Side-chain swaps in a minibinder against a Uma2 family endonuclease

The target was a Uma2 family endonuclease from Paludibacteraceae bacterium, possibly a single domain of it.

Target sequence: MGLLDNYSGIGMCPRPKWQHQNVIVRFICRAAVELQQQGLLLLSEATVTDDWEDLAPDLVVFSPDMEPLCIIEITTHAQCNTIIRKCYELMERFPEAEYFVYDYERQTLYQYDGENDEWLSSSEYILVSKYLNKAMMEYLQN

Starting binder: GLTPEETLDAKLRALFASTDEYDPREIKFIAQMFAQDHIAEGRYDLAVKAMRSAKAEGYFTSSKSLDQVAAEAERKQ

The two are predicted to dock like this:
């Protein structure tokens, strides 16, 4: 079990806050106008419902009716598995939403494929959201 | 010291034995993280090996994720 010890301390998430926030700000700057032109709402660190104690993903695209459409989590390599658990919890409630996890240390994007119950992964410009015109990496990557 | 391949083999063996600690979806994802680590380090054959090993263990029922990793490995190699 020592091979997974690199993920020890997941409950102690000592990642640099500036890199994480920098990705969030970058995504907003690059994607918000495109989403707003479709009548969609992009929020950061907002709860998925009007319950202020609910789960709050790093970024959520909401429908005009405030249904989560696309959930994006920004994470370190060490925290990826913990973030995936959070995504699975959200999927129980919002199975139709898109799910992306971005590891900014590896510059690797994961997109959930609900048809096969698996994550597609790439460090290239091939994973797309149906709500955005460019590959998702173009909105996230430095 | 272990070679990178020997290290991956040991990690995969430990991972697939961790069924009391991780559910199958988590084991599947962690194997995929191992693959992406190897892509990031330029060890493309080991990235593909990690995905093939997890598929052989029954964690992937389709080849979609394996093919995607393999295609990226081939383009970068």

Every structure and binding effect described here was predicted by computation, and none was measured.

1. We begin with F60N, which sharply decreased predicted affinity. From a binder loop, F60 had rested against the target's E118, whereas asparagine found no lasting partner. The binder's K64 also lost its salt bridge to the target's D113. The broad ring probably supplied a packing surface that a small amide could not replace.

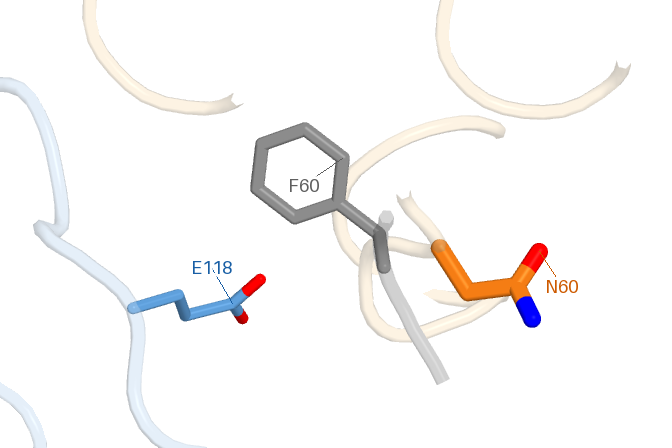
F60N near the target's E118, with the old side chain in gray, the new one in orange and target residues in blue. Only one of the repeated predictions is pictured each time, with dashes for its possible hydrogen bonds; the text follows the consensus of the predictions, so the two can differ.

2. Y22F, also made on the starting binder, gave a better predicted binder and became the working design. The loop tyrosine had only grazed the target's N81 and R85, while phenylalanine settled against S8. The binder's A14 and L15 also reached the target's L4. Removing the hydroxyl may have helped this side of the binder approach the target's N-terminal loop.

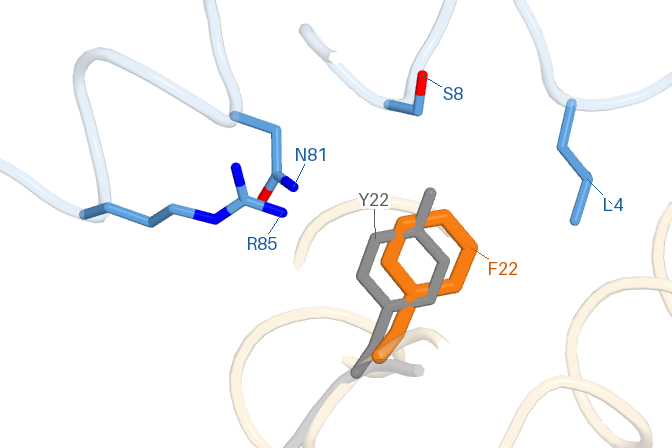
Y22F with the target's L4, S8, N81 and R85.

3. With M33Y, predicted affinity fell steeply. The methionine, in the binder's second helix, had nestled among the target's Y7, H77 and C80. The tyrosine variant could not be placed on the target with confidence, so we can only infer that a bulky, rigid ring did not fit where a flexible chain had.

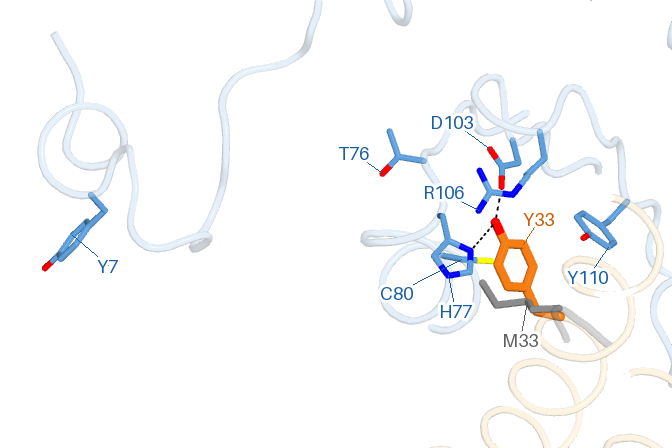
M33Y among target residues including Y7, H77 and C80.

4. K76R made a poorer predicted binder. At the end of the binder's fourth helix, lysine had hydrogen-bonded to the target's S123 and lain against E124. Arginine kept the bond and the charge but lost the packing, which suggests that positive charge alone was not enough.

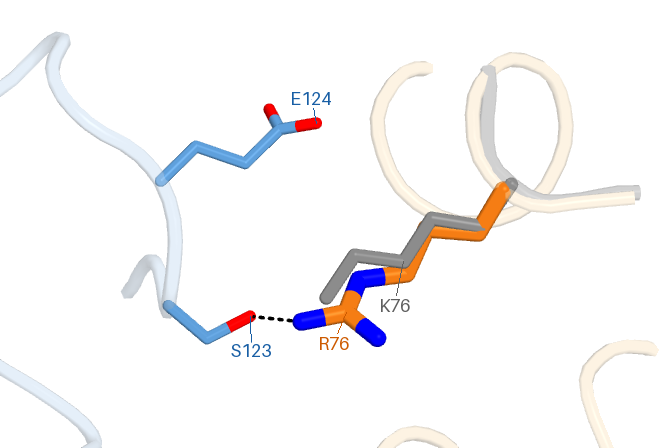
K76R beside the target's S123 and E124.

5. Predicted affinity increased with Q32T, and the swap joined the working design. In the second helix, glutamine had hydrogen-bonded to the target's S121 and the backbone of W119. Threonine gave up both bonds and leaned on the target's Y110, as the neighboring M33 now did too. Close packing on that ring was apparently worth more than the lost polar contacts.

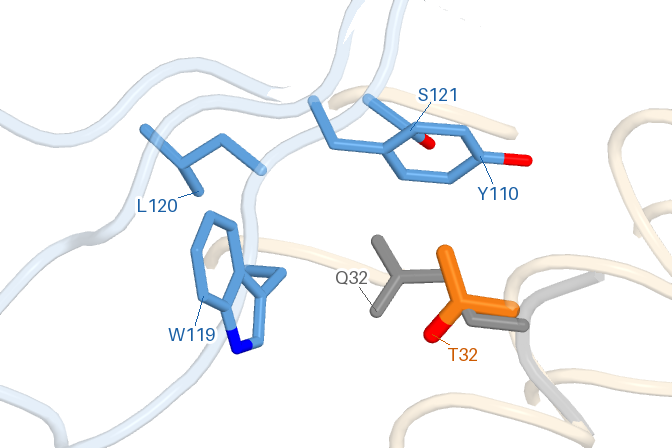
Q32T with the target's Y110, W119, L120 and S121.

6. S18L left predicted affinity about where it was, and we kept serine. That loop residue had just brushed the target's L3, while leucine packed against L4. So you can add a hydrophobic contact without any evident benefit.

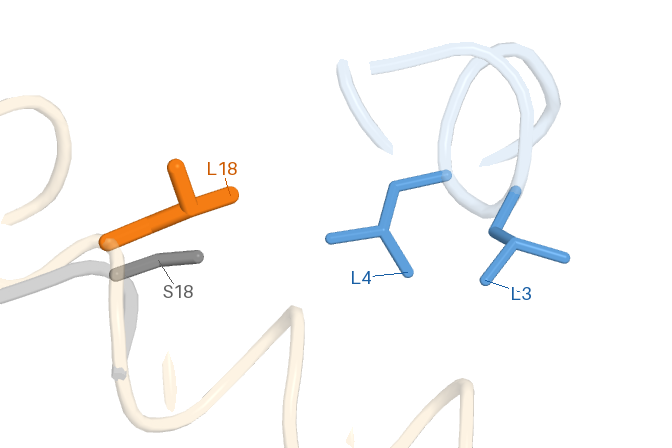
S18L next to the target's L3 and L4.

7. T7E likewise made little difference to predicted affinity and was set aside. Neither side chain, in the binder's first helix, touched the target consistently, so the added negative charge presumably had little to act on.

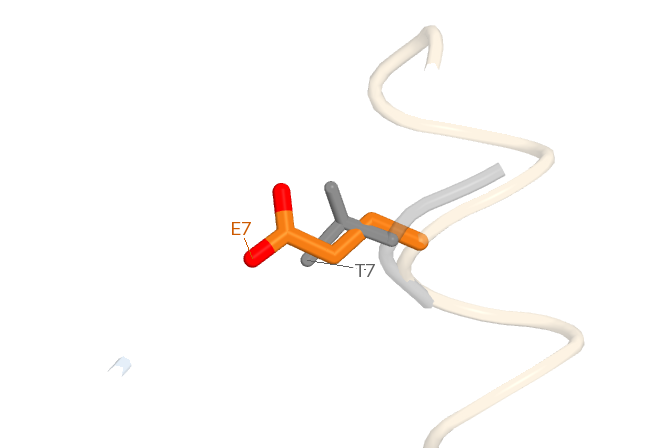
T7E, with no target residue close enough to be drawn.

8. The variant F29M/S62Q was a much poorer predicted binder. In the second helix, F29 had fitted against the target's C80, I84, Y110 and W119, and methionine no longer reached C80. In the loop, S62 had hydrogen-bonded to the target's E118, whereas glutamine lay against N116 instead. A less completely filled hydrophobic patch, the missing bond or both could have been responsible.

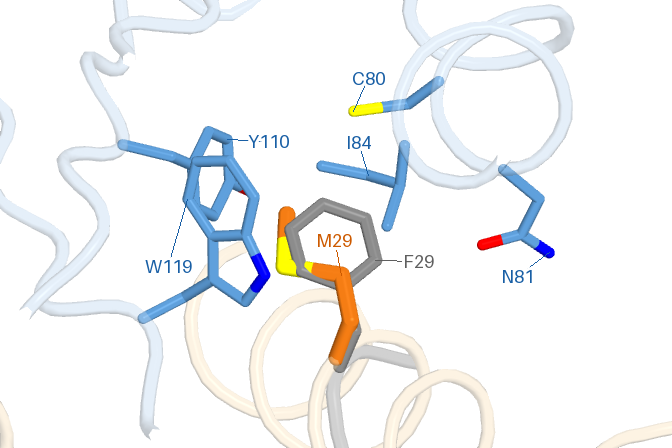
F29M with the target's C80, N81, I84, Y110 and W119.

9. K76V brought a large decrease in predicted affinity. Valine lost lysine's hydrogen bond to the target's S123 and scarcely reached E124, and the binder's S62 let go of E118. Together with the smaller setback from arginine, this suggests that the position benefited from length, a hydrogen-bond donor and packing on the acidic neighbor.

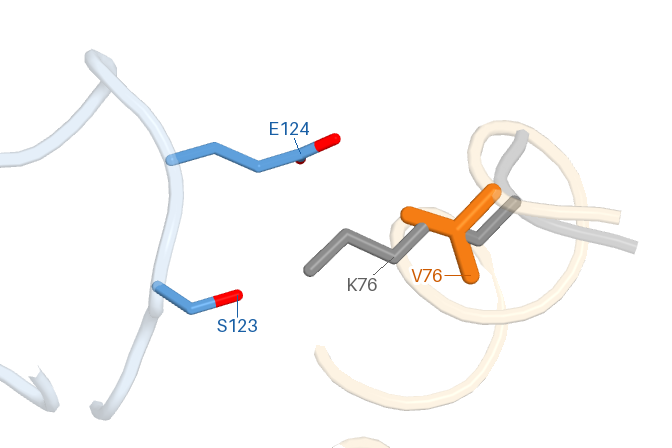
K76V beside the target's S123 and E124.

10. For D37S/K64Y, predicted affinity dropped markedly. D37, in the second helix, had hydrogen-bonded to the target's H77 and formed a salt bridge with R106; serine managed only a hydrogen bond to R106. In the fourth helix, tyrosine preserved K64's packing on the target's L120 but not its salt bridge to D113. Two charge pairs vanished together, so we cannot apportion the loss.

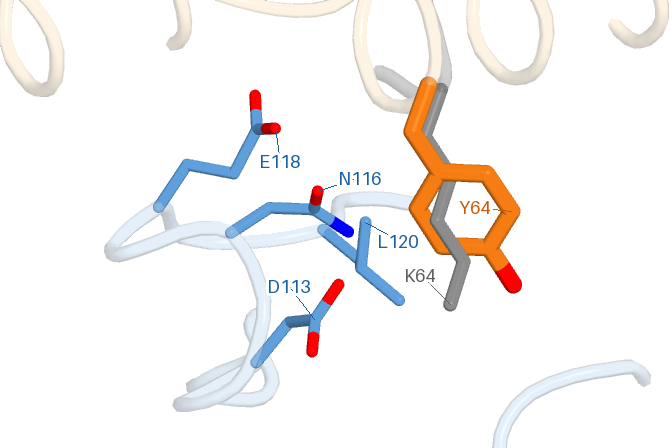
K64Y with the target's D113, N116, E118 and L120.

11. I39A produced a far poorer predicted binder. This second-helix isoleucine had hardly touched the target's S123, yet the alanine variant had no reliable predicted placement. The contacts do not explain that, though the larger side chain may have supported the binder's own fold.

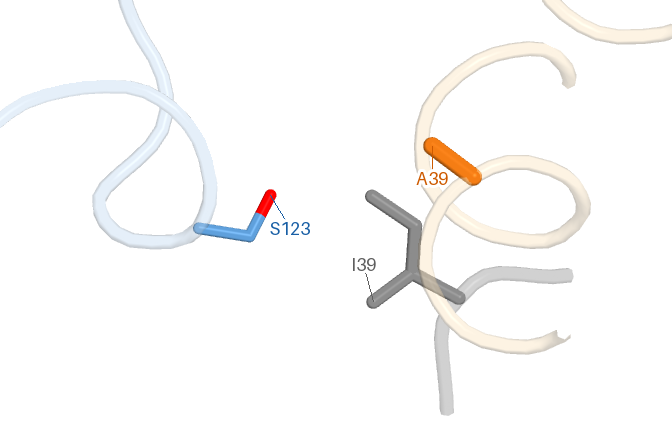
I39A near the target's S123.

12. Predicted affinity was essentially unchanged by F34W, and phenylalanine stayed. It had skimmed the target's L3 from the second helix, while tryptophan made no persistent contact and the binder's M33 slipped off the target's Y110. The larger ring seemed to be tolerated without finding a use.

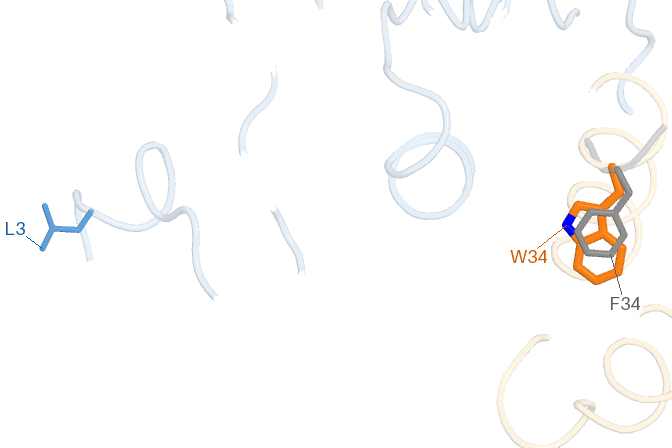
F34W near the target's L3.

13. With S65E, the decrease in predicted affinity was large. The serine, in the fourth helix, had hydrogen-bonded to the target's E118. Glutamate lost that bond and lay against L120, plausibly because a long, negatively charged side chain was unwelcome so near another carboxylate.

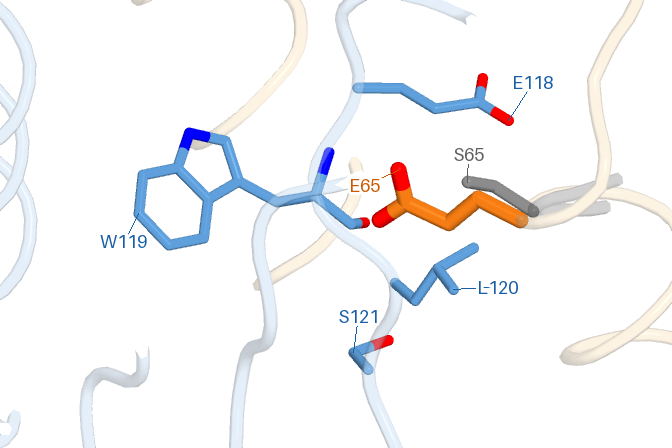
S65E with the target's E118, W119, L120 and S121.

14. At the same position, S65V gave about the same predicted affinity as the working design and was not adopted. Valine traded the hydrogen bond for packing on the target's E118. That bond was therefore replaceable, which points to glutamate's charge or length as the likelier trouble in the previous variant.

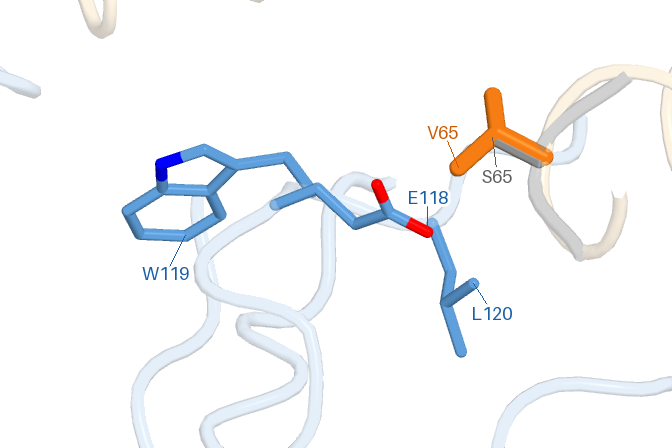
S65V with the target's E118, W119 and L120.

15. R25V/Q36I, two swaps in the second helix, greatly decreased predicted affinity. Valine still touched the target's Y88 but lacked arginine's hydrogen bond to Y112 and salt bridge to D117. Isoleucine kept glutamine's packing on the target's T108 and S121 but could not hydrogen-bond to the serine. The binder's T32 and M33 also came away from Y110. Any of these losses may have contributed.

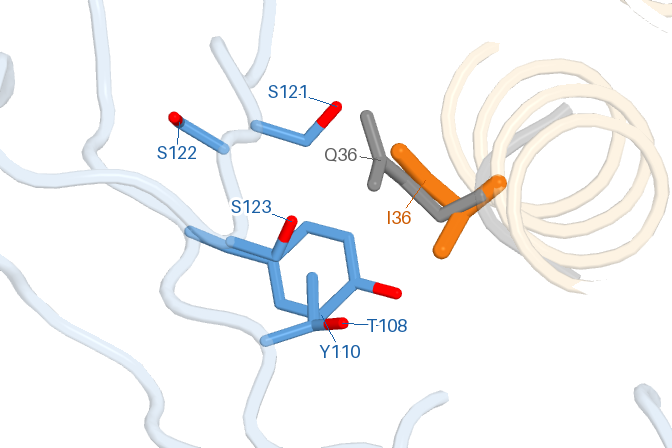
Q36I with the target's T108, Y110, S121, S122 and S123.

16. H38L/R43E was a better predicted binder, and both swaps entered the working design. Neither position, one in the second helix and one in the following loop, contacted the target steadily before or after. Elsewhere, the binder's K11 gained packing on the target's Y7, and its E72 on S122. The effect was presumably indirect, and neither swap can be credited alone.

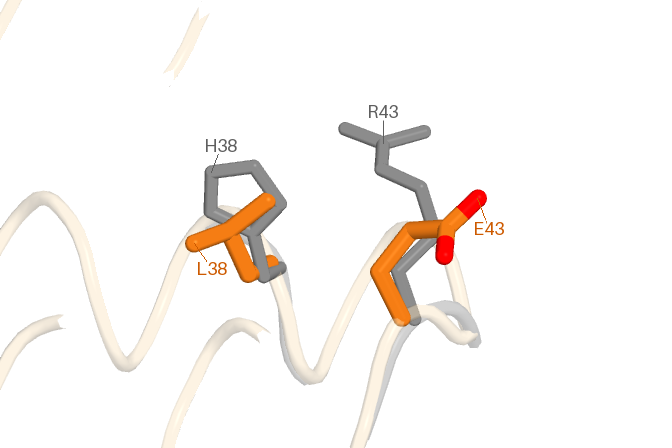
H38L/R43E, with no target residue near enough to be drawn.

17. R25E decreased predicted affinity. Like valine before it, glutamate stayed against the target's Y88 while losing the hydrogen bond to Y112 and the salt bridge to D117. This time the swap stood alone, supporting the idea that the site preferred arginine's reach and positive charge.

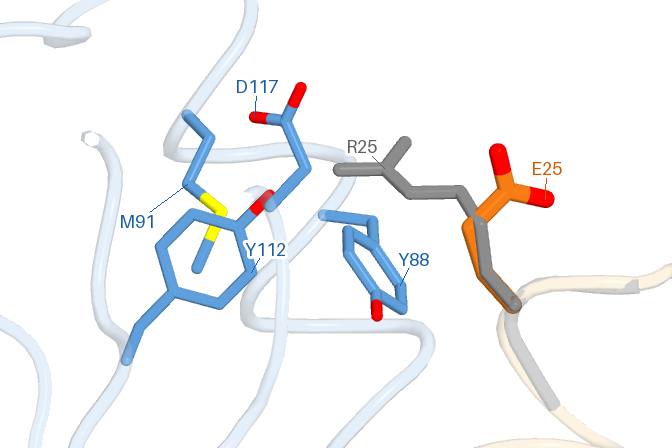
R25E with the target's Y88, M91, Y112 and D117.

18. A14Y/F29Y turned out to be a much poorer predicted binder. In the first helix, A14 had sat against the target's L4, but tyrosine held no regular contact. At position 29, tyrosine retained most of phenylalanine's partners but lost the target's C80, just as methionine had. The binder's K11 and F22 also parted from the target's Y7 and S8. Extra bulk at either position could have disturbed the fit.

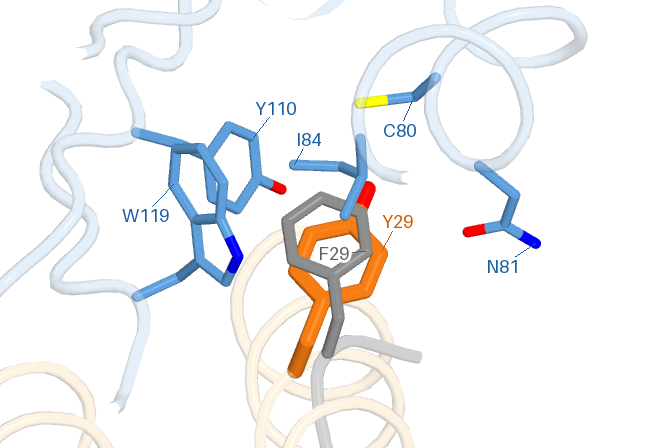
F29Y with the target's C80, N81, I84, Y110 and W119.

The best design overall carried Y22F/Q32T/H38L/R43E. It was a far better predicted binder than the starting design, and its interface was modelled with confidence.

Final binder: GLTPEETLDAKLRALFASTDEFDPREIKFIATMFAQDLIAEGEYDLAVKAMRSAKAEGYFTSSKSLDQVAAEAERKQ

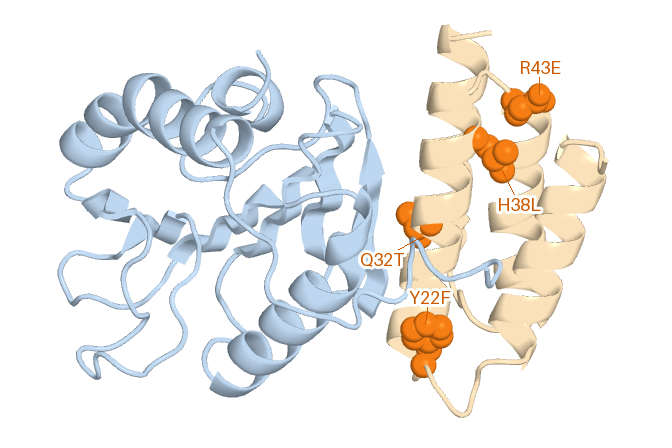
The whole final complex, with the target in pale blue, the binder in pale orange and side chains that differ from the start as orange spheres.

So what does this target want? The predictions favor a closely fitted, largely hydrophobic center on the binder's second helix: F29 against the target's C80, I84, Y110 and W119, a flexible M33 by Y7, H77 and C80, and a compact T32 on Y110. To either side, they favor phenylalanines, with F22 on the target's S8 and F60 on E118.

Around that center, they favor matched polar partners. The binder's R25 pairs with the target's D117 and Y112, and its K76 with S123 and E124, while position 65 suits a small, uncharged residue beside E118. The binder's Q36, D37, S62 and K64, facing S121, R106, E118 and D113 respectively, look worth keeping, although they were changed only in double swaps, as were A14 and F29. Away from the main contacts, the predictions favor retaining I39 and taking L38 and E43 together.

They argue against tyrosine at binder position 33, glutamate at 25 or 65, and shortening the side chains at 39, 60 or 76. Above all, they favor preserving fit and charge pairing over simply adding bulk.